Mutating an antibody Fv against prefoldin subunit 1

The target was arthropod prefoldin subunit 1: MAAIPAPDLELKKAFQELQSKMVDTQRKLRLADMQIESHYISIRKSNIANSVISSYPADTRMYDSVGRMFLLSNKKAAKAKLEARNKAAEDRINQLVFNKTYLESELRESKDNLRELVATKKAAA

The starting Fv, with its heavy chain (HC) and light chain (LC) each numbered sequentially, was: VH: QVQLVQSGAEVKKPGASVKVSCKASGYTFTDYPINWVRQAPGQGLEWMGWIFPLVDMKNYAQKVQGRVTMTADTSTSTAYMDLRSLRSDDTAVYYCARGSGDDDVVLGDGLDVWGQGTTVTVSS VL: DIVMTQTPLSLSVTPGQPASISCKSSQSMLSLYYLIGFYWYLQKPGQPPQLLIYEYSKRASGVPDRFSGSGSGTDFTLKISRVEAEDVGIYYCMQGYFPTATFGQGTKVEIK

Predicted structure:
Amino acid sequence: MAAIPAPDLELKKAFQELQSKMVDTQRKLRLADMQIESHYISIRKSNIANSVISSYPADTRMYDSVGRMFLLSNKKAAKAKLEARNKAAEDRINQLVFNKTYLESELRESKDNLRELVATKKAAA
Amino acid sequence: QVQLVQSGAEVKKPGASVKVSCKASGYTFTDYPINWVRQAPGQGLEWMGWIFPLVDMKNYAQKVQGRVTMTADTSTSTAYMDLRSLRSDDTAVYYCARGSGDDDVVLGDGLDVWGQGTTVTVSS
Amino acid sequence: DIVMTQTPLSLSVTPGQPASISCKSSQSMLSLYYLIGFYWYLQKPGQPPQLLIYEYSKRASGVPDRFSGSGSGTDFTLKISRVEAEDVGIYYCMQGYFPTATFGQGTKVEIK
């Protein structure tokens, strides 16, 4: 009657570490996706506001909220502020997408390293 | 030829346990995970978990966590799934399936070889 | 947990006509799907499931070239260019990798 061989502890540890890294990376990617969606929602709201502002006469008085105060503004300044917000949101989205790609590249490297370890262990057996 | 052959049909009462076996042949048993998937009558596939004999690792679906134990006997190339505290909604066909290898890191990648299925009926 | 949503849930096709099945995941993981395998299975009547597509687009051994998989991000599609009688059954998408796997609800394909 053959006993069940003890598992290779180096391999087991490596699989456990990859599992932990996958869970952690999935959480970070999910957070990034939520942040990206939040920025797209902001852009959509700005586009709606810009469309409404565009329907007003050029000399329409407008007010910006600044802290607890309202400051007199105009159509051109209001549209420029919305466009600047959109640009900032787009830049942040690009940063988040880059971060996602980086995290996925690190996980791929970890997977490849484990694949090499398993191949080495099988060849030695 | 790679093959997975499962134990025969079981009829159980609620509260009992069932142990389904899955005998592998035609490949190095320890090199691949064995997954367990069930299918209730008229329903879709539900993943239950896997066991990876090479490293004696397992992972269970949250829905069955605490009621399932997956084991493997490398001397007989046989995987086992033991489901306890059976309920009527555990009535299903239970499949074992080999985790497909792209080389050596294959846990949950794909299920390339399936057993014939084991019908478990839970009724009072 | 990741939820895989298939559409349609049922499909009746005239023999020789194309069919298309969509599968969407609940989590947007574009590059992670490249690392996490995405699979299609066919379960013919009275049979266990069989692997059709692995790595979202690669045909398993013995699968006819009328089957093709594609997709990116959260959206994946299985296409059958010309449905034949032997293609009848329930099609499942699966997203899984160490540590867990998840199936879609299934799409039943029938011949009119």
């Amino acid at each position: 009657m053959a006993a069940i061989p003890a598992p290779d502890l180096e391999l087991k540890k490596a699989f456990q570490e990859l599992q932990s890294k996958m869970v952690d990376t999935q959480r970070k990617l999910r957070l990034a996706d939520m942040q990206i969606e939040s920025h797209y929602i902001s852009i959509r709201k700005s586009n709606i506001a810009n469309s409404v502002i565009s329907s007003y006469p050029a000399d329409t008085r407008m007010y910006d909220s600044v802290g607890r105060m309202f400051l007199l503004s105009n159509k051109k300044a209001a549209k420029a502020k919305l466009e600047a917000r959109n640009k900032a949101a787009e830049d942040r989205i690009n940063q988040l997408v880059f971060n996602k790609t980086y995290l996925e590249s690190e996980l791929r490297e970890s997977k490849d390293n484990l694949r090499e370890l398993v191949a080495t262990k099988k060849a030695a057996a | 030829q790679v093959q997975l052959v499962q134990s025969g049909a079981e009829v159980k009462k609620p509260g009992a346990s069932v142990k389904v076996s899955c005998k592998a042949s035609g490949y190095t048993f320890t090199d691949y995970p064995i997954n367990w998937v069930r299918q209730a009558p008229g329903q879709g596939l539900e993943w239950m978990g896997w066991i990876f004999p090479l490293v004696d690792m397992k992972n269970y679906a949250q829905k069955v966590q605490g009621r399932v134990t997956m084991t493997a006997d490398t001397s007989t190339s046989t995987a086992y799934m033991d489901l306890r505290s059976l309920r009527s909604d555990d009535t299903a066909v239970y499949y074992c399936a080999r985790g497909s290898g792209d080389d050596d890191v294959v846990l949950g990648d794909g299920l390339d070889v399936w057993g014939q299925g084991t019908t478990v009926t839970v009724s009072s | 947990d990741i939820v895989m949503t298939q559409t349609p849930l049922s499909l009746s096709v005239t023999p020789g006509q194309p069919a298309s099945i969509s599968c969407k995941s609940s989590q947007s993981m574009l590059s992670l799907y490249y690392l996490i395998g995405f699979y299609w299975y066919l379960q013919k009547p009275g049979q266990p499931p069989q692997l059709l597509i692995y790595e979202y687009s690669k045909r398993a051994s013995g699968v006819p070239d009328r089957f093709s998989g594609s997709g990116s991000g959260t959206d994946f599609t299985l296409k059958i260019s010309r449905v034949e009688a032997e293609d009848v059954g329930i099609y499942y998408c699966m997203q899984g990798y160490f540590p867990t796997a998840t199936f879609g609800q299934g799409t039943k394909v029938e011949i009119k």

All structures and binding effects described here were predicted by computation, and none was measured.

The first design combined HC D56->R and LC L35->S. The aspartate had rested against target P7, and the leucine against target L107. Relative to the starting Fv, predicted affinity decreased sharply. No reliable pose emerged, but reversing a charge and removing a hydrophobic contact were both plausible causes.

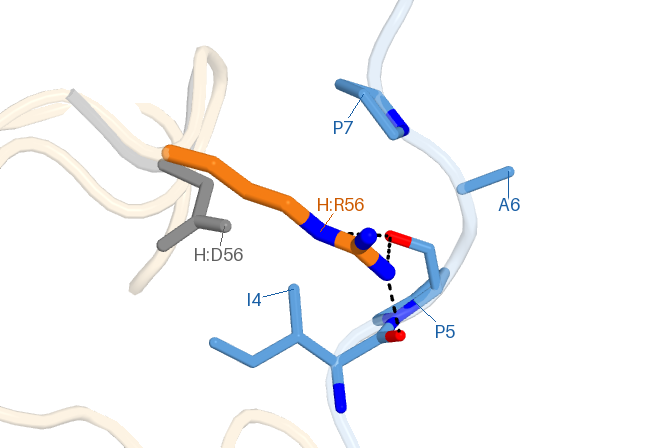
HC D56->R near target I4, P5, A6 and P7, with the old side chain gray, the new one orange and target residues blue. These views use one predicted model apiece and draw its polar contacts as dashes; only those that persist from model to model count as bonds in the text.

Again from the starting Fv, HC V55->I and LC F98->I replaced a valine touching target L11, K12 and F15 and a ring touching target F15, Q19 and M22. Calculations indicated that the pair strongly disfavored complex formation. The binder could not be placed with confidence. Both sites stayed hydrophobic, so side-chain shape may have mattered.

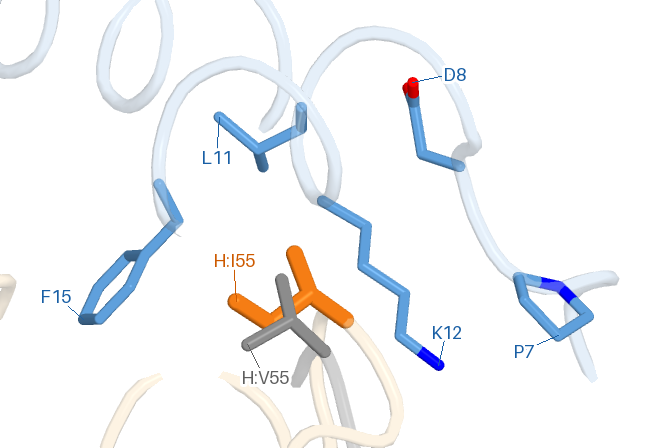
HC V55->I beside target L11, K12 and F15.

HC L54->V and LC L32->T shortened two leucines, the first lying against target L11 and the second against target Q26 and L29. The prediction was that they weakened binding. The pose was uncertain, though the shorter side chains may have failed to reach their partners.

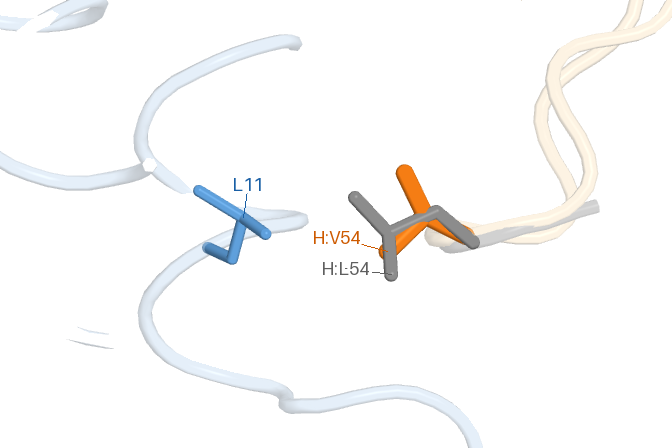
HC L54->V beside target L11.

Next came LC Q27->K and LC Y97->F. The glutamine had hydrogen-bonded to target R30 and the backbone of target Q26, while the tyrosine had no stable contact. Under these mutations, computed affinity held about steady, and neither was kept. Neither new residue engaged the target consistently, but HC T30 reached target A6, and HC L54 reached target I4 and the D8 backbone, perhaps offsetting the lost bonds.

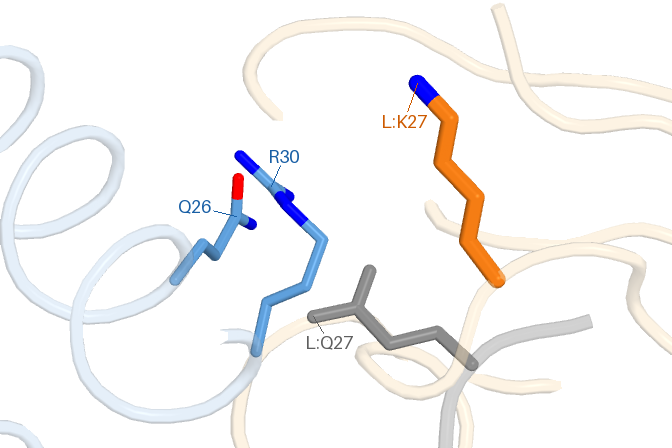
LC Q27->K near target Q26 and R30.

HC L54->P and LC L35->F replaced the leucines that touched target L11 and L107, respectively. Owing to the pair, the modelled complex weakened greatly. There was no dependable pose to inspect. Proline restricts the backbone and lacks an amide hydrogen, so it may have distorted CDR-H2.

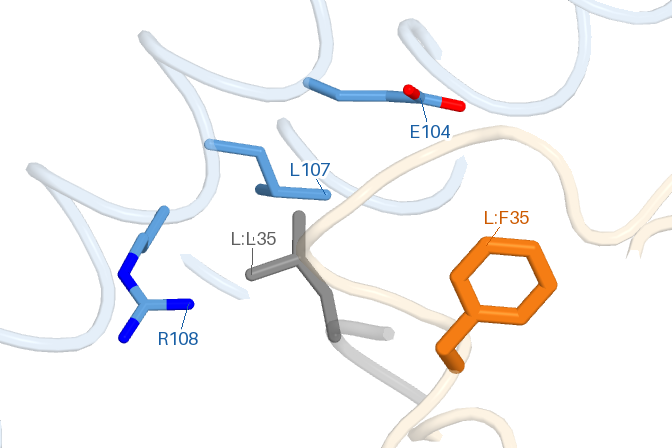
LC L35->F, laid onto the earlier design's pose, near target E104, L107 and R108.

LC L35->F, at the contact with target L107, was then paired with LC S28->R, where serine grazed target D33. By prediction, this design plausibly bound about as well as the start, which was retained. The arginine still only grazed D33. The phenylalanine touched target M22 as well as L107, while LC S31 lost its packing against target E104. This apparent tolerance of phenylalanine suggested that proline had been the previous design's main problem.

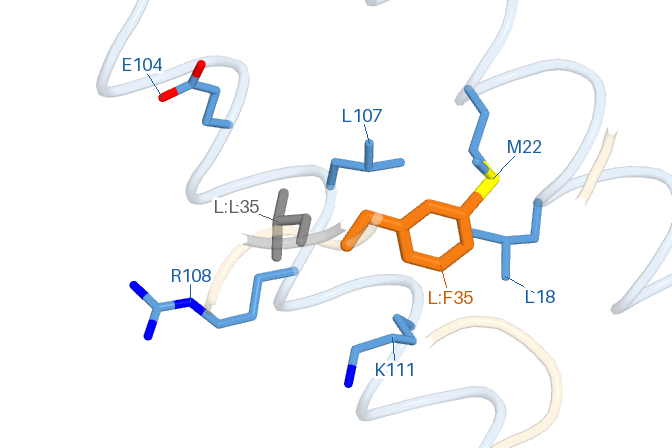
LC L35->F among target L18, M22, L107 and neighboring residues.

Another design carried HC D109->N and LC Y34->F. The aspartate had no lasting target contact, and the tyrosine lay against target R108. With the starting Fv as reference, predicted affinity increased, making this the best design so far, and both mutations were carried forward. The pose shifted: LC F34 settled against target Q26 and L29, and HC L54 gained target F15 as LC F98 left it. Losing the hydroxyl may have suited the ring to the nonpolar surface of target L29, although removing the CDR-H3 charge could also have contributed.

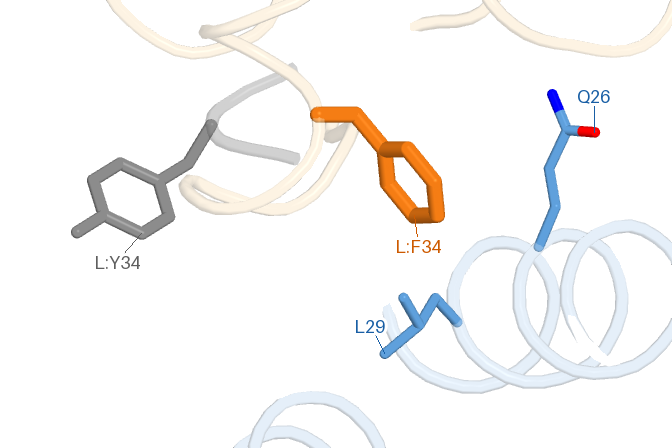
LC Y34->F beside target Q26 and L29, with the old binder laid onto the new pose.

On this background, HC V55->I was combined with LC L35->W. The valine touched target L11, K12 and F15, while the leucine now had no steady partner. Calculations showed the pair heavily disfavoring complex formation. Isoleucine kept the valine's partners and tryptophan reached target L18 and M22, but the binder moved, and HC D31 lost its salt bridge to target K122. The added bulk may have displaced the Fv.

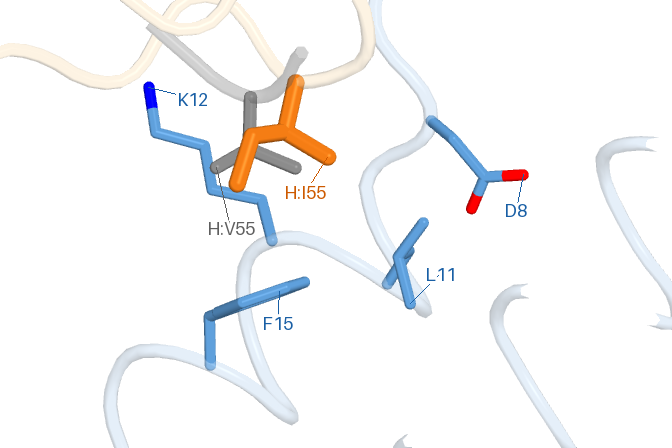
HC V55->I among target D8, L11, K12 and F15.

LC S28->D and LC Y97->F changed a serine without stable contacts and a tyrosine that now lay against target Q26. Binding was expected to be much weaker than for the best design so far. The aspartate brushed target D33, the ring moved to target M22, and the backbone hydrogen bonds from HC D56 to target K12 and from HC D103 to target R115 disappeared. Repulsion between the aspartates was a plausible cause, since LC Y97->F had seemed tolerated earlier, albeit in another pose.

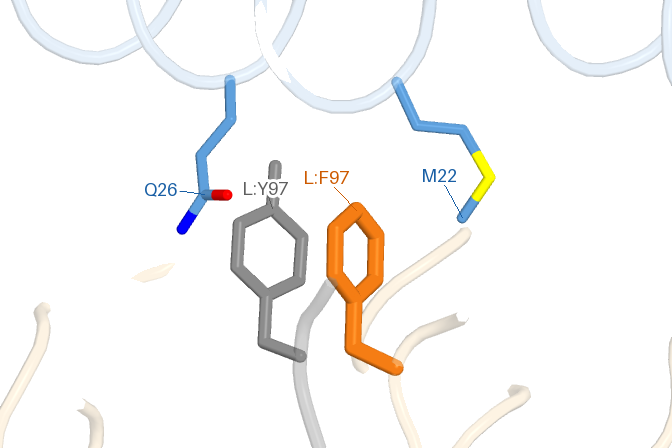
LC Y97->F near target M22 and Q26.

LC Y33->G and LC I36->T replaced a ring resting on target E104 and L107 and an isoleucine with no persistent contact. Under these mutations, computed affinity went down steeply. Neither new residue held the target, and in the altered pose LC F34 left target Q26 and the bridge from HC D31 to target K122 broke. Trading a large ring for flexible glycine probably loosened CDR-L1, though the threonine's share was unknown.

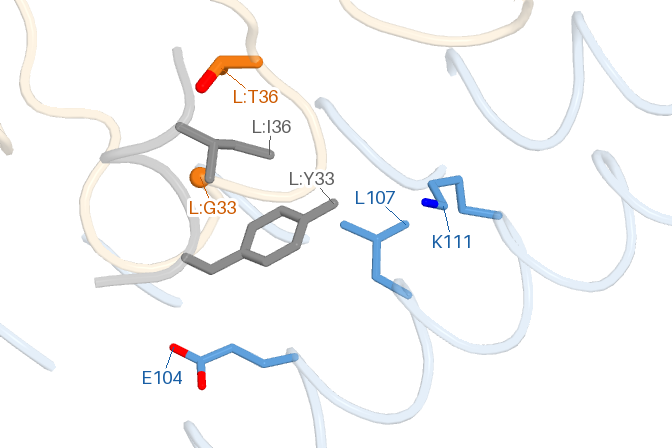
LC Y33->G and LC I36->T near target E104, L107 and K111.

The next pair was LC S31->D and LC P99->L. The serine had hydrogen-bonded to target E104, and the proline had only skimmed target Q26. With these changes, the modelled complex became far weaker. The binder shifted and the leucine met target Q19, but the aspartate found no partner. Target E104 and D33 may have repelled it, and losing proline may have reshaped CDR-L3.

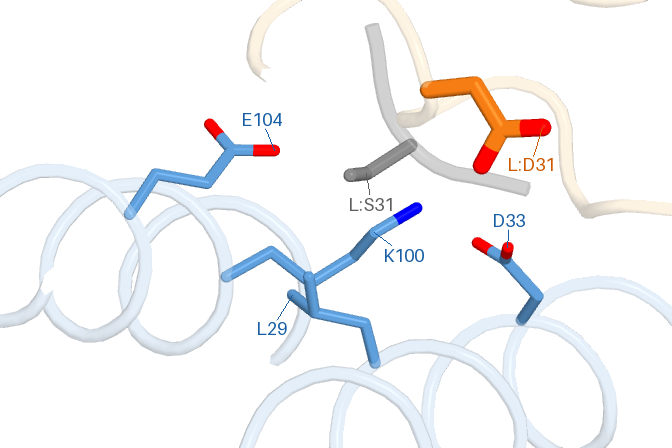
LC S31->D near target L29, D33, K100 and E104.

HC V55->T and HC D56->S altered neighbors in CDR-H2. The valine sat against target L11, K12 and F15, and the aspartate's backbone hydrogen-bonded to K12. On the computed evidence, this design plausibly bound far worse. No trustworthy pose was obtained. Threonine resembles valine in shape, so its hydroxyl may have been costly to bury, but the serine could also have mattered.

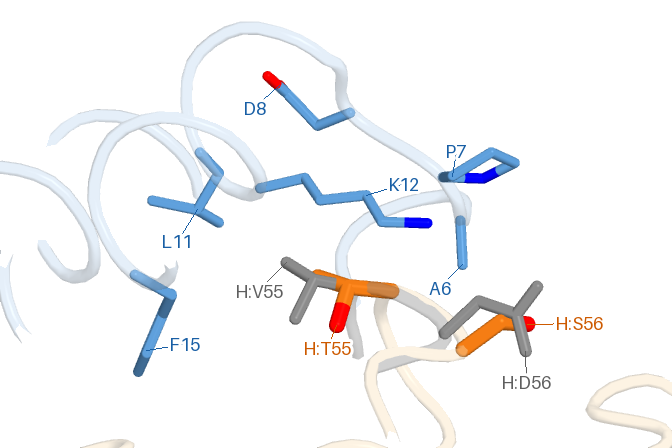
HC V55->T and HC D56->S, laid onto the earlier design's pose, near target P7, L11, K12 and F15.

HC D103->I was tried with LC S28->T. The aspartate had bonded to target R115 through its backbone, and the serine had no regular partner. Predicted affinity increased over the best design so far, and both mutations were carried forward. HC I103 nestled against target F15, R115 and V118, while LC T28 touched and hydrogen-bonded to target E37. Nearby, LC L30 gained target I36, and LC S31 exchanged its bond to target E104 for bonds to target D33 and K100. Isoleucine probably covered nonpolar surface while threonine steadied CDR-L1, but neither was tested alone.

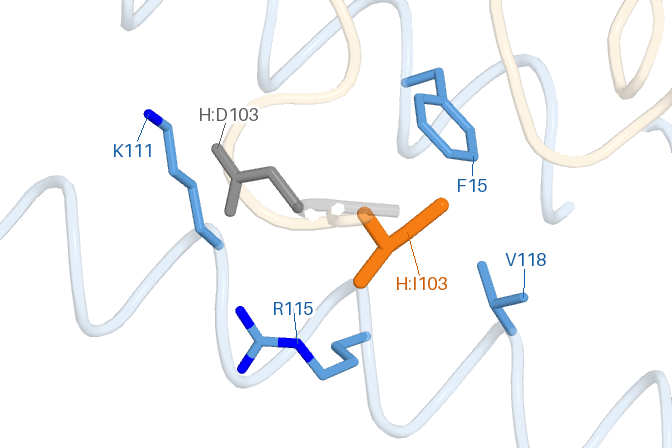
HC D103->I among target F15, K111, R115 and V118.

From that design, LC S31->L and LC Y33->K replaced the serine bonded to target D33 and K100 and a tyrosine spanning target Q26, L29, E104 and L107. Calculations indicated that the mutations disfavored complex formation. In a shifted pose, leucine lay against target Q26, L29 and R30, and lysine retained only E104. The new packing apparently did not repay the loss of the serine's hydrogen bonds and the broad ring.

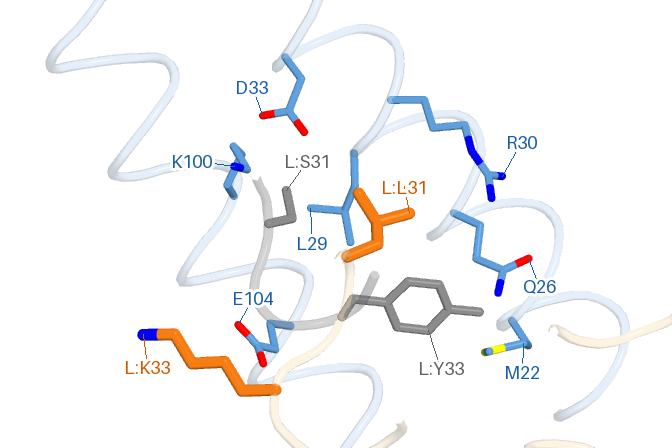
LC S31->L and LC Y33->K near target Q26, L29, R30, D33, K100 and E104.

HC V55->I was next paired with LC T28->S, changing the valine on target L11, K12 and F15 and the threonine bonded to target E37. The prediction was that binding weakened greatly. Isoleucine kept the same partners, but serine lost E37, HC L54 left target F15, and LC L30 lost its backbone bond to target D33. Threonine's methyl group may have helped seat its loop, and isoleucine may have crowded CDR-H2.

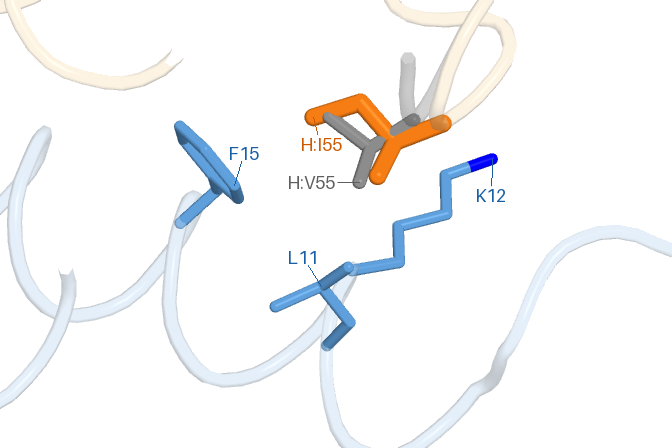
HC V55->I against target L11, K12 and F15.

HC F52->L and LC T28->H replaced a ring touching target F15 and the threonine at target E37. Under this pair, modelled affinity went down. Leucine still reached F15, but histidine merely brushed target D33, and LC L30 lost its bond to D33 and its contact with target I36. Histidine may have fitted poorly, although losing the aromatic pairing with F15 could also have counted.

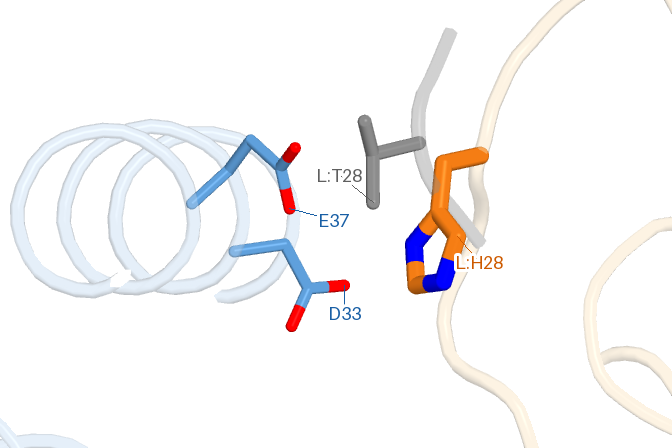
LC T28->H near target D33 and E37.

HC T30->L and LC F98->V changed a threonine with no stable contact and a phenylalanine that covered target Q19, M22 and V23 while its backbone bonded to target Q26. As modelled, the design plausibly bound worse. The leucine found no partner, the valine kept only Q19 and M22, and LC T28 lost its bond to target E37. Valine was probably too small to stand in for the ring.

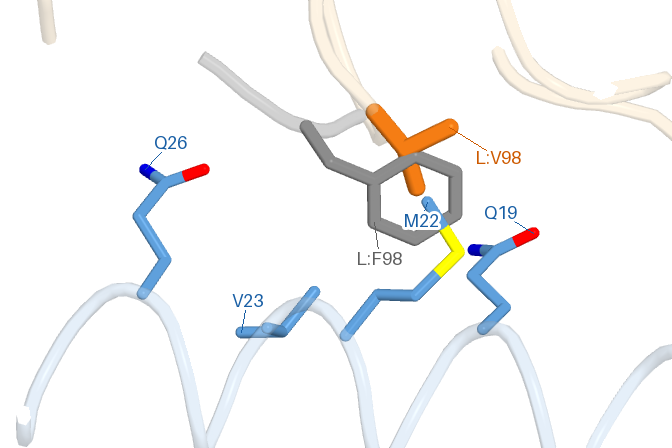
LC F98->V beside target Q19, M22, V23 and Q26.

The best design overall carried HC D103->I, HC D109->N, LC S28->T and LC Y34->F. It was predicted to bind far better than the start, with moderate confidence in its interface. Its sequence was: VH: QVQLVQSGAEVKKPGASVKVSCKASGYTFTDYPINWVRQAPGQGLEWMGWIFPLVDMKNYAQKVQGRVTMTADTSTSTAYMDLRSLRSDDTAVYYCARGSGDIDVVLGNGLDVWGQGTTVTVSS VL: DIVMTQTPLSLSVTPGQPASISCKSSQTMLSLYFLIGFYWYLQKPGQPPQLLIYEYSKRASGVPDRFSGSGSGTDFTLKISRVEAEDVGIYYCMQGYFPTATFGQGTKVEIK

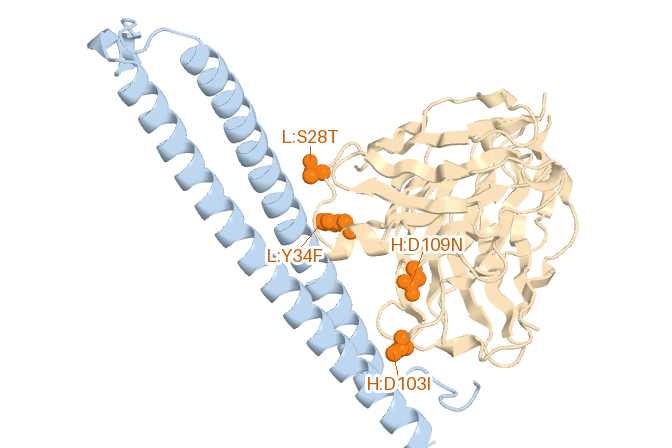
The final complex, with the target pale blue, the binder pale orange and side chains that differ from the start as orange spheres.

Because mutations came in pairs, preferences at single positions remained inferences. On the heavy chain, the predictions favored hydrophobic side chains around target L11, F15 and V118: HC F52, L54, V55, M57 and I103. Beside them, acidic HC D31 paired with target K122, and HC D102 and D104 with target R115.

On the light chain, they favored aromatic rings at LC Y33, F34, Y97 and F98, covering the target helix from Q19 to R30 and reaching target E104 and L107. Small, neutral hydrogen-bonding residues suited the acidic stretch, with LC T28 facing target E37 and LC S31 facing target D33 and K100.

The predictions argued against aspartate at LC 28 or 31, replacing LC T28, removing the rings of LC Y33 or F98, and disturbing CDR-H2. Every design that altered that loop was predicted to bind worse, even when the mutation was as conservative as HC V55->I.